# A minibinder against a HIT domain-containing protein

The target is a HIT domain-containing protein, possibly a single domain of it. Its site combines a helical face with neighbouring strands and loops, mixing charged and hydrophobic side chains.

Target sequence: MQAMRTLDFLDGTTFTVSRDTCRGCFMNDHDHELPPILVPVLDDGIITVRQDAEWAVPGFMIVGIRPHLGSIGQMPLDLAHRLTTVMHVLRQAMDEFPDICAVQTYQEEKLDRPHYHTWMLPLWKSTMDRHTINPRIYESSIARYLELFEFPHHREAIHDCAARIQDFLRGSDLLRRQGFLPRTPPVASRPGSHHLGGEPIPCV

Starting minibinder, 83 residues: SDDAAVEELRRIVDDAVPELRRLGAERDVRGIRKHKFRTQAIAERYLERFKRNGDPDAAQRGREIEDELISVAAYLVFALRDS

This is the structural model for those sequences.
């Protein structure tokens, strides 16, 4: 008999799964069952970019892969190169937001069967100034920063950031030439998006 | 005085911490966030009072107390992140 656990999502949605279930694999296999904001903004069948599932920071993108490979060293080299290309353009997309003053990139390999993913976490200057915080990945300040964002208060900002990032990625000549074909619907056309169009950059 | 209000806020946050830790031991991320947000809403009312009164010492002490609440909850949630 297999022990069960809960997968928690940023909007309060939960799933009961076996203890040994990989969240990355689960999300990759159940896209249509996830909260609509978690459908990837980029998906070429192998590489995905989507809003983080656990924290409500607008524009917090997780760059992941559908196959369960634990590290960049386990990837075929051409996949590692394509991953870098995606991260390059994604970082440029974040330059379209003047209030994002930095983007922290963090790649963690969990000790028990890691599934490769990397954070691209925007640091919102207005939020950092308001709370007098300078988040650092090796300190409790990063955990505090992440938890400043509440999903109900930031739902519209999360959708707006995802839509703008998706539009930037869809407009990239580099991604088009490299064969990154869009496989996901526009964020603006997703269920519940009708009141999200054109909203300004979020403040906390 | 605002000193008494700061001490009451201190007590409210101190009383919330054991429940947050119990929810953390149960791995109840949703419960941690719910309890933190309820307690934070109370703390925000005290901070608004200190702001209205123009009391910078009380405002600073109150923000420090609220930061402790947020930090306890944030660390518990961070430690429970999936993967």
């Amino acid at each position: 008999m297999q022990a069960m656990r809960t997968l928690d999502f940023l909007d309060g949605t939960t799933f009961t799964v076996s203890r040994d279930t990989c969240r990355g694999c689960f999300m990759n296999d159940h896209d249509h069952e996830l909260p609509p904001i978690l459908v990837p903004v980029l998906d070429d069948g192998i590489i995905t970019v989507r809003q983080d599932a656990e924290w409500a920071v607008p524009g917090f993108m997780i760059v992941g892969i559908r196959p369960h490979l634990g590290s960049i060293g386990q990837m075929p080299l051409d996949l590692a190169h394509r991953l870098t290309t995606v991260m390059h353009v994604l970082r440029q997309a974040m330059d379209e937001f003047p209030d994002i003053c930095a983007v922290q990139t963090y790649q963690e390999e969990k000790l028990d069967r890691p599934h490769y993913h990397t954070w691209m976490l925007p640091l919102w200057k207005s939020t950092m100034d308001r709370h007098t915080i300078n988040p650092r990945i090796y300190e409790s300040s990063i955990a505090r920063y992440l938890e400043l964002f509440e999903f109900p208060h930031h739902r519209e900002a999360i959708h707006d950031c995802a839509a703008r990032i998706q539009d930037f990625l869809r407009g990239s000549d580099l991604l088009r030439r490299q064969g990154f074909l869009p496989r996901t619907p526009p964020v603006a056309s997703r269920p519940g998006s009708h009141h999200l169009g054109g909203e300004p950059i979020p403040c906390v | 005085s605002d000193d008494a209000a700061v001490e009451e806020l201190r007590r409210i946050v101190d009383d919330a911490v054991p429940e947050l830790r119990r929810l953390g031991a149960e791995r109840d991320v949703r419960g941690i966030r719910k309890h933190k947000f309820r307690t934070q809403a109370i703390a925000e009312r005290y901070l608004e009072r200190f702001k209205r009164n123009g009391d910078p010492d009380a405002a600073q002490r109150g923000r420090e107390i609220e930061d402790e609440l947020i930090s306890v909850a944030a660390y518990l949630v961070f430690a429970l992140r999936d993967s």

Binder helix 2 lies against target D8, E147 and E150, helix 3 runs from target R144 to W55, and the tail reaches target R5 and R23. All structures, and all judgements of whether a replacement helps binding, are computed rather than measured. Each step modifies the running best, and replacements are carried forward only where stated.

## The helices facing target E147 and E150

Binder A74, in helix 3, rests against target A143 and E147. Should A74M be made, recognition of the target is predicted to deteriorate. No reliable pose emerges, but methionine may be too long for this space.

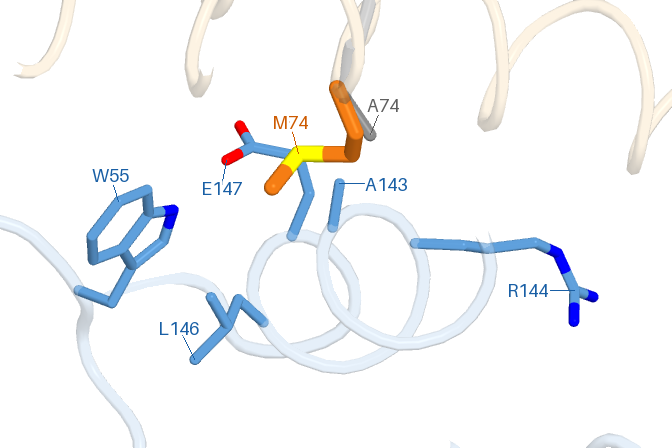
A74M overlaid on the earlier pose near target A143 and E147, with the old side chain gray, the new orange and target residues blue. The close-ups each come from a single predicted structure, whose polar contacts are dashed; the discussion ignores those that don't recur across predictions.

R33I replaces a helix 2 arginine that salt-bridges target E147 and hydrogen-bonds to the backbone of target E54. The result is modelled as a far looser binder, with no dependable placement. Isoleucine can supply neither polar interaction, which probably explains the loss.

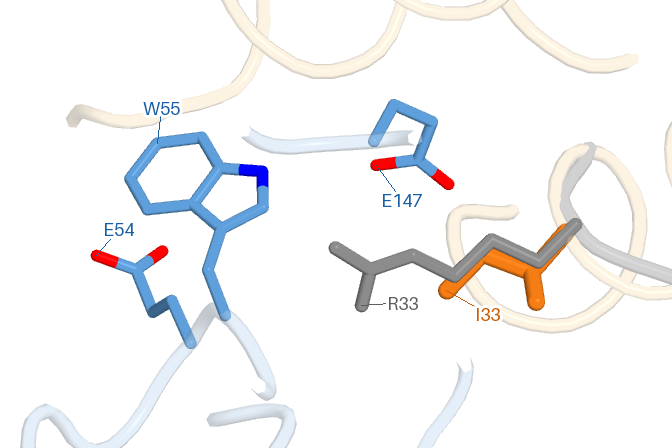
R33I overlaid on the earlier pose, near target E54 and E147.

R33G removes the same arginine, while F37L shrinks a side chain lying against target E150. Given both, the binder will likely bind far worse. Its pose is uncertain; losing the arginine could suffice, though the two effects cannot be separated.

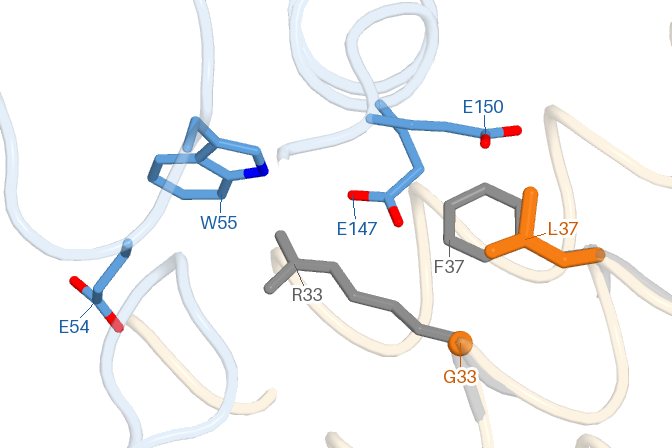
R33G and F37L overlaid on the earlier pose, near target E54, E147 and E150.

F37Q alone changes that phenylalanine beside target E150. Predicted binding comes out stronger, and F37Q joins the running best. Glutamine only grazes E150, so the gain may come from putting a polar group beside a carboxylate.

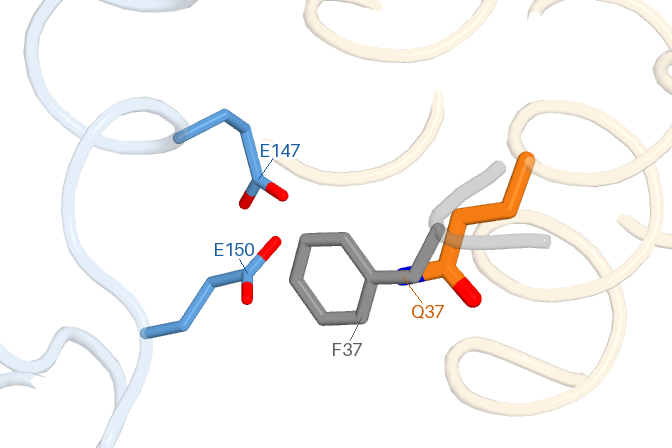
F37Q beside target E147 and E150.

One turn along, Q40R replaces a glutamine with no consistent target contact. The variant is predicted to associate far more readily, and Q40R is kept. Arginine salt-bridges target E150 and hydrogen-bonds to the backbone of target L148, while binder R33 and K36 gain packing against target E147. Its reach and charge apparently suit this acidic patch.

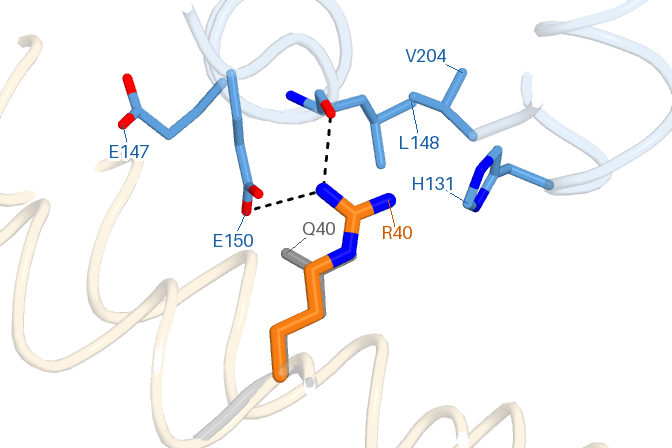
Q40R near target L148 and E150, with the old binder overlaid on the new pose.

## The tail and the target's strands

In the binder's tail, R81 leans on target W55 and pairs with E108, but also sits near the positive K110. Given R81A, expected binding is about unaltered, and R81 stays. Alanine still touches W55; the lost attraction and relieved repulsion may cancel.

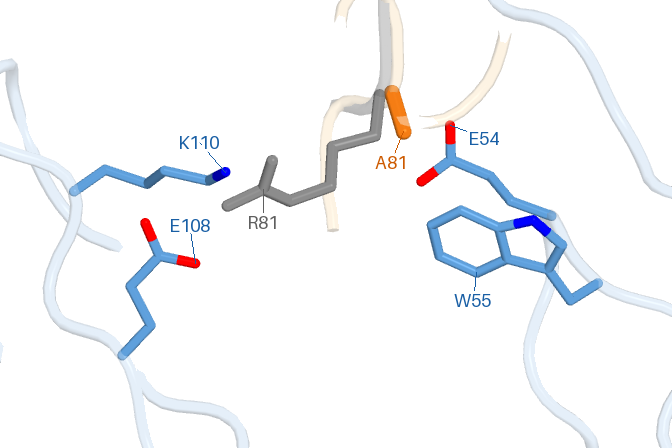
R81A among target W55, E108 and K110.

R33D reverses the charge facing target E147, and S83P replaces the terminal serine, which hydrogen-bonds to target E54. Should both be made, predicted recognition deteriorates sharply, and no trustworthy pose remains. Aspartate probably repels E147, in keeping with the other losses of R33, though proline may contribute.

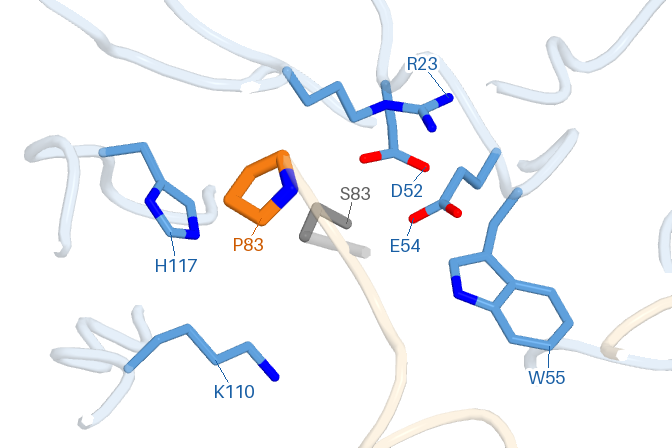
S83P near target R23, E54 and K110.

D82N neutralizes an aspartate that salt-bridges target R5 and R23. The resulting binder is computed to be much looser. Asparagine merely brushes target K110, and binder V29 and V77 lose their packing, suggesting that the negative charge helps position more than the tail.

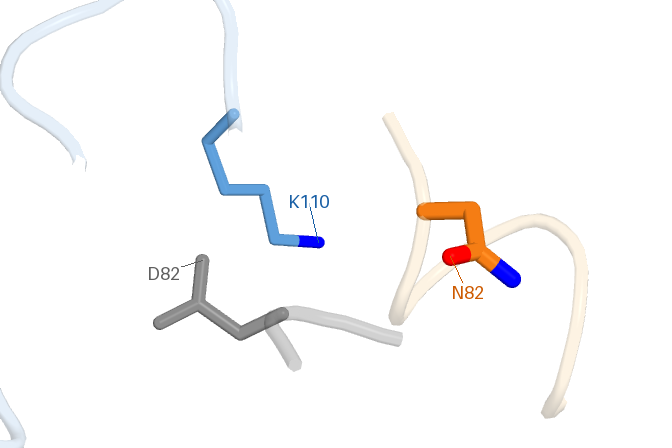
D82N near target K110, with the old binder overlaid on the new pose.

Binder R30 hydrogen-bonds to target G12 and T14, and binder S71 lies against target R144. If given R30E and S71P, the binder will likely bind much worse. It cannot be placed with confidence. Glutamate may forfeit the hydrogen bonds and proline may distort helix 3, but neither is tested alone.

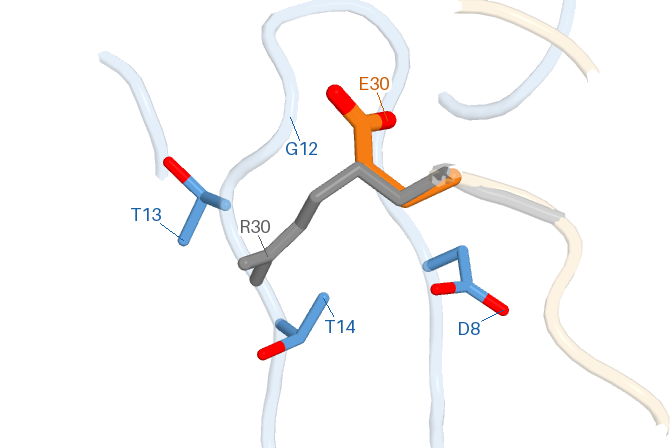
R30E near target D8, G12 and T14.

S83E again replaces the serine bonded to target E54. Modelled binding comes out about equal, so serine stays. The new residue's backbone hydrogen-bonds to target K110 instead, perhaps an even trade for a mobile chain end.

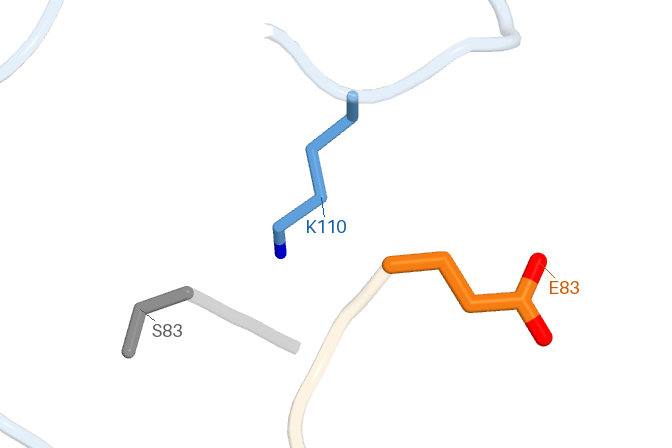
S83E near target K110, with the old binder overlaid on the new pose.

## Around target L148, and the binder's terminus

R40M replaces the arginine that holds target E150 and the L148 backbone. This variant is predicted to associate far less readily. Methionine scarcely reaches E150. Since glutamine also does poorly here, arginine's charged tip seems to matter more than length alone.

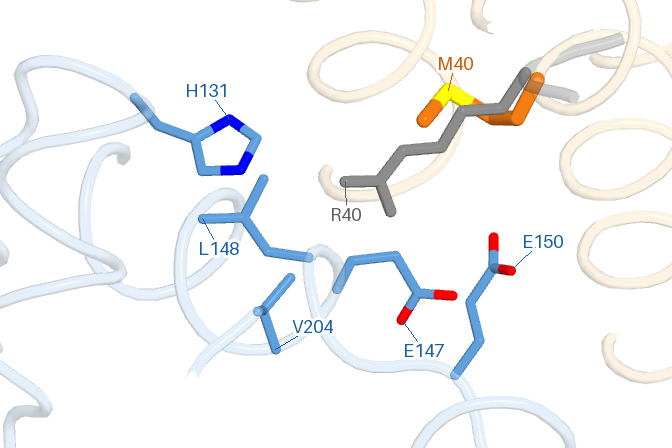
R40M near target L148 and E150.

Binder I70, in helix 3, sits against target L148. Given I70F, binding is expected to diminish. The ring contacts target R144, E147 and L148, but binder K36 loses its hydrogen bond and packing with E147. The added bulk may displace helix 2.

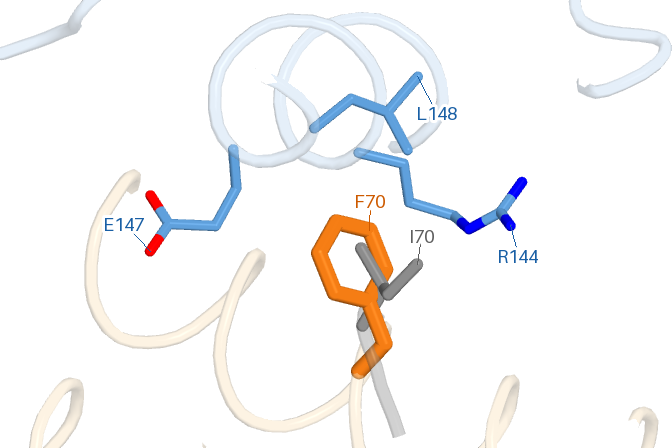
I70F against target R144, E147 and L148.

S83N puts an amide in place of the serine that bonds to target E54. Should it be made, predicted recognition continues essentially unaltered, and the running best stands. Asparagine only skims target R5 and K110, so the serine's bonds appear dispensable.

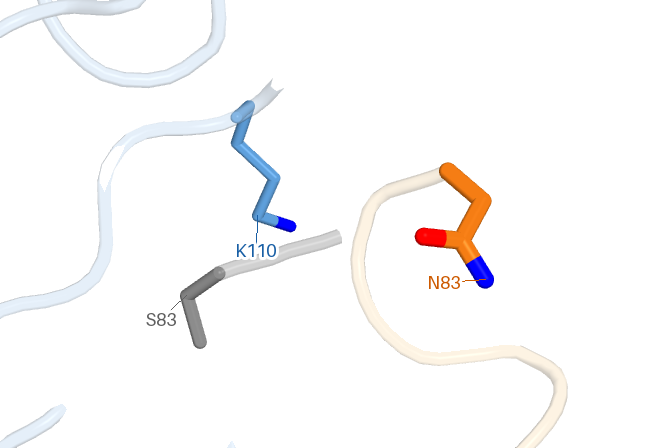
S83N near target K110, with the old binder overlaid on the new pose.

## Packing at target D8, W55 and A143

Binder V29 touches target D8, while binder K36 salt-bridges target E147 and E150. V29Y and K36N together give a far looser binder in the prediction. Tyrosine still meets D8, but asparagine loses both bridges. The missing charge is a plausible cause, although tyrosine's bulk could also count.

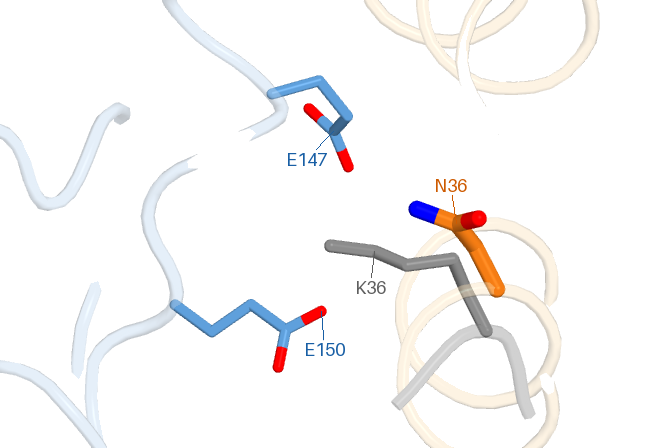
K36N near target E147 and E150.

Binder V77 nestles against target W55. If given V77W, the binder will likely bind much worse. Tryptophan contacts target E54 and W55, but binder R33 loses its bridge to target E147 and binder V29 leaves target D8. The large ring probably crowds out more valuable interactions.

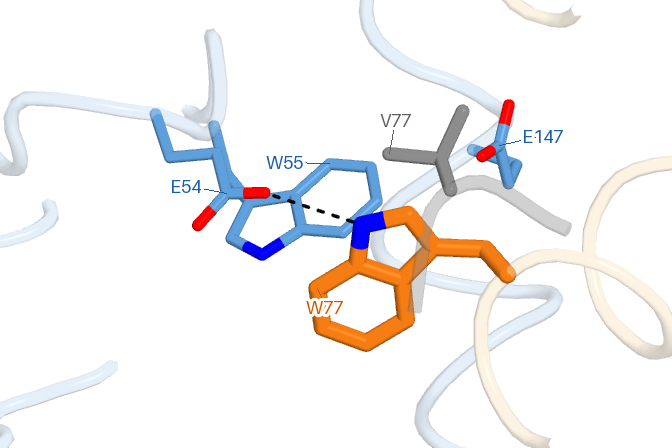
V77W near target E54, W55 and E147.

V29N makes the side chain against target D8 polar. Computed binding comes out far weaker. Asparagine finds no lasting partner, and binder F78 slips from target I142, suggesting that valine's compact packing helps seat the binder.

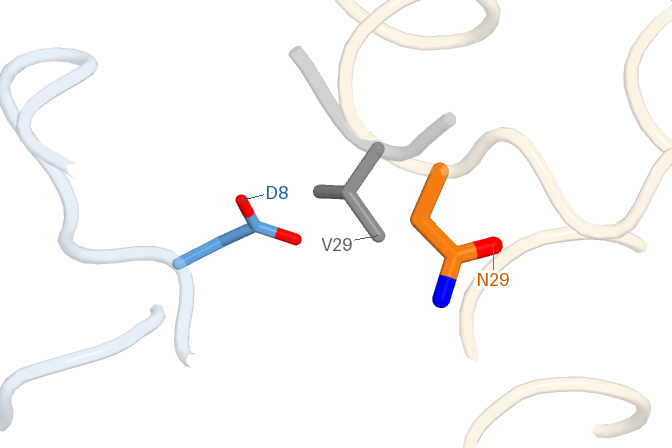
V29N beside target D8.

A74G trims the alanine against target A143 and E147, while Y75K replaces a tyrosine covering target S140, A143 and R144. The variant is predicted to associate more readily, and both replacements are kept. Glycine makes only glancing contact, lysine retains S140, and binder D67 gains a hydrogen bond to target H131. Less bulk may let helix 3 settle better, but neither replacement can be credited alone.

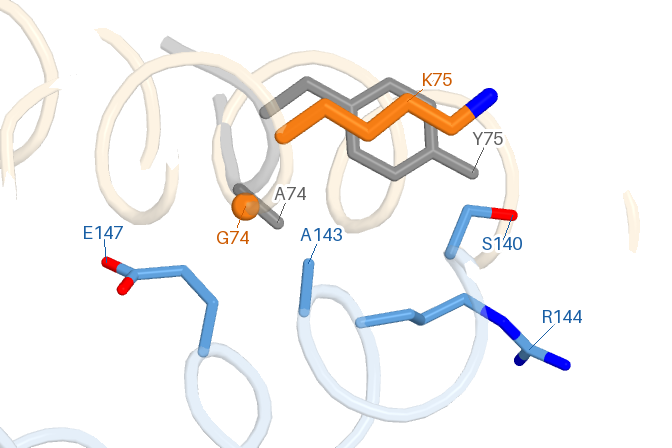
A74G and Y75K near target S140, A143, R144 and E147.

V29K puts a positive charge where valine meets target D8. Given this replacement, expected binding is diminished. Lysine salt-bridges target E54 instead, which apparently does not repay the lost packing.

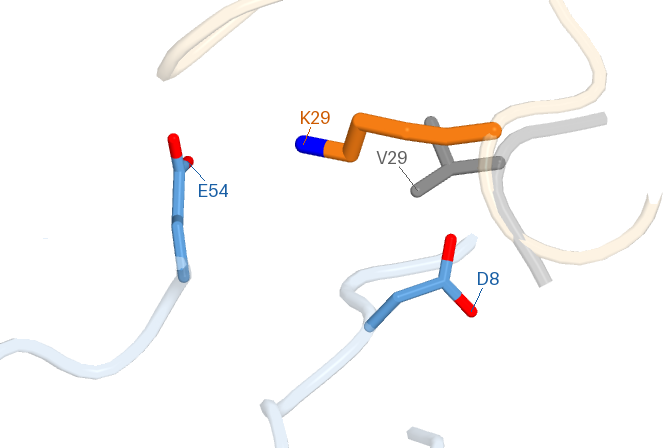
V29K near target D8 and E54.

## The whole interface

The best design carries F37Q, Q40R, A74G and Y75K. It is predicted to bind far better than the start, with a confidently modelled interface.

Its sequence: SDDAAVEELRRIVDDAVPELRRLGAERDVRGIRKHKQRTRAIAERYLERFKRNGDPDAAQRGREIEDELISVAGKLVFALRDS

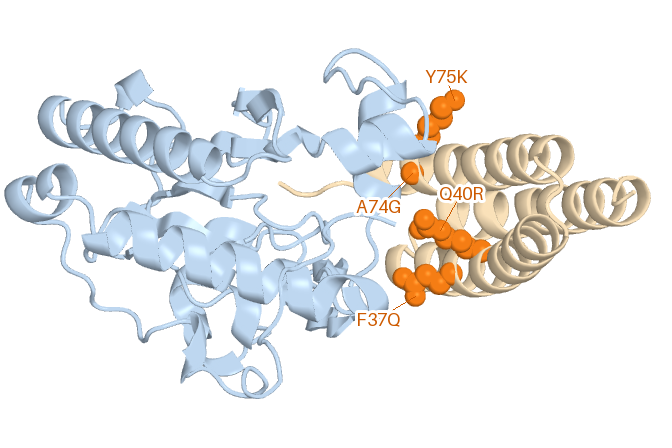
The final complex, with the target pale blue, the binder pale orange and side chains that differ from the start as orange spheres.

The predictions favor a positive face on binder helix 2 opposite target E147 and E150: arginine at 33 and 40, and probably lysine at 36, with glutamine preferred to phenylalanine at 37. They also favor aspartate at binder position 82 for target R5 and R23, and compact valine at 29 against target D8. Binder D67 pairs with target R144, and binder F78 fits among target W55, I142, A143 and L146, though neither is varied here.

Along binder helix 3, modest side chains fare best: isoleucine at 70, valine at 77, and glycine at 74 together with lysine at 75. Binder positions 81 and 83 tolerate the single replacements tried. The predictions argue against removing the anchoring charges, possibly against proline within helix 3, and against enlarging positions 70, 74 or 77, even when the larger residue touches more of the target.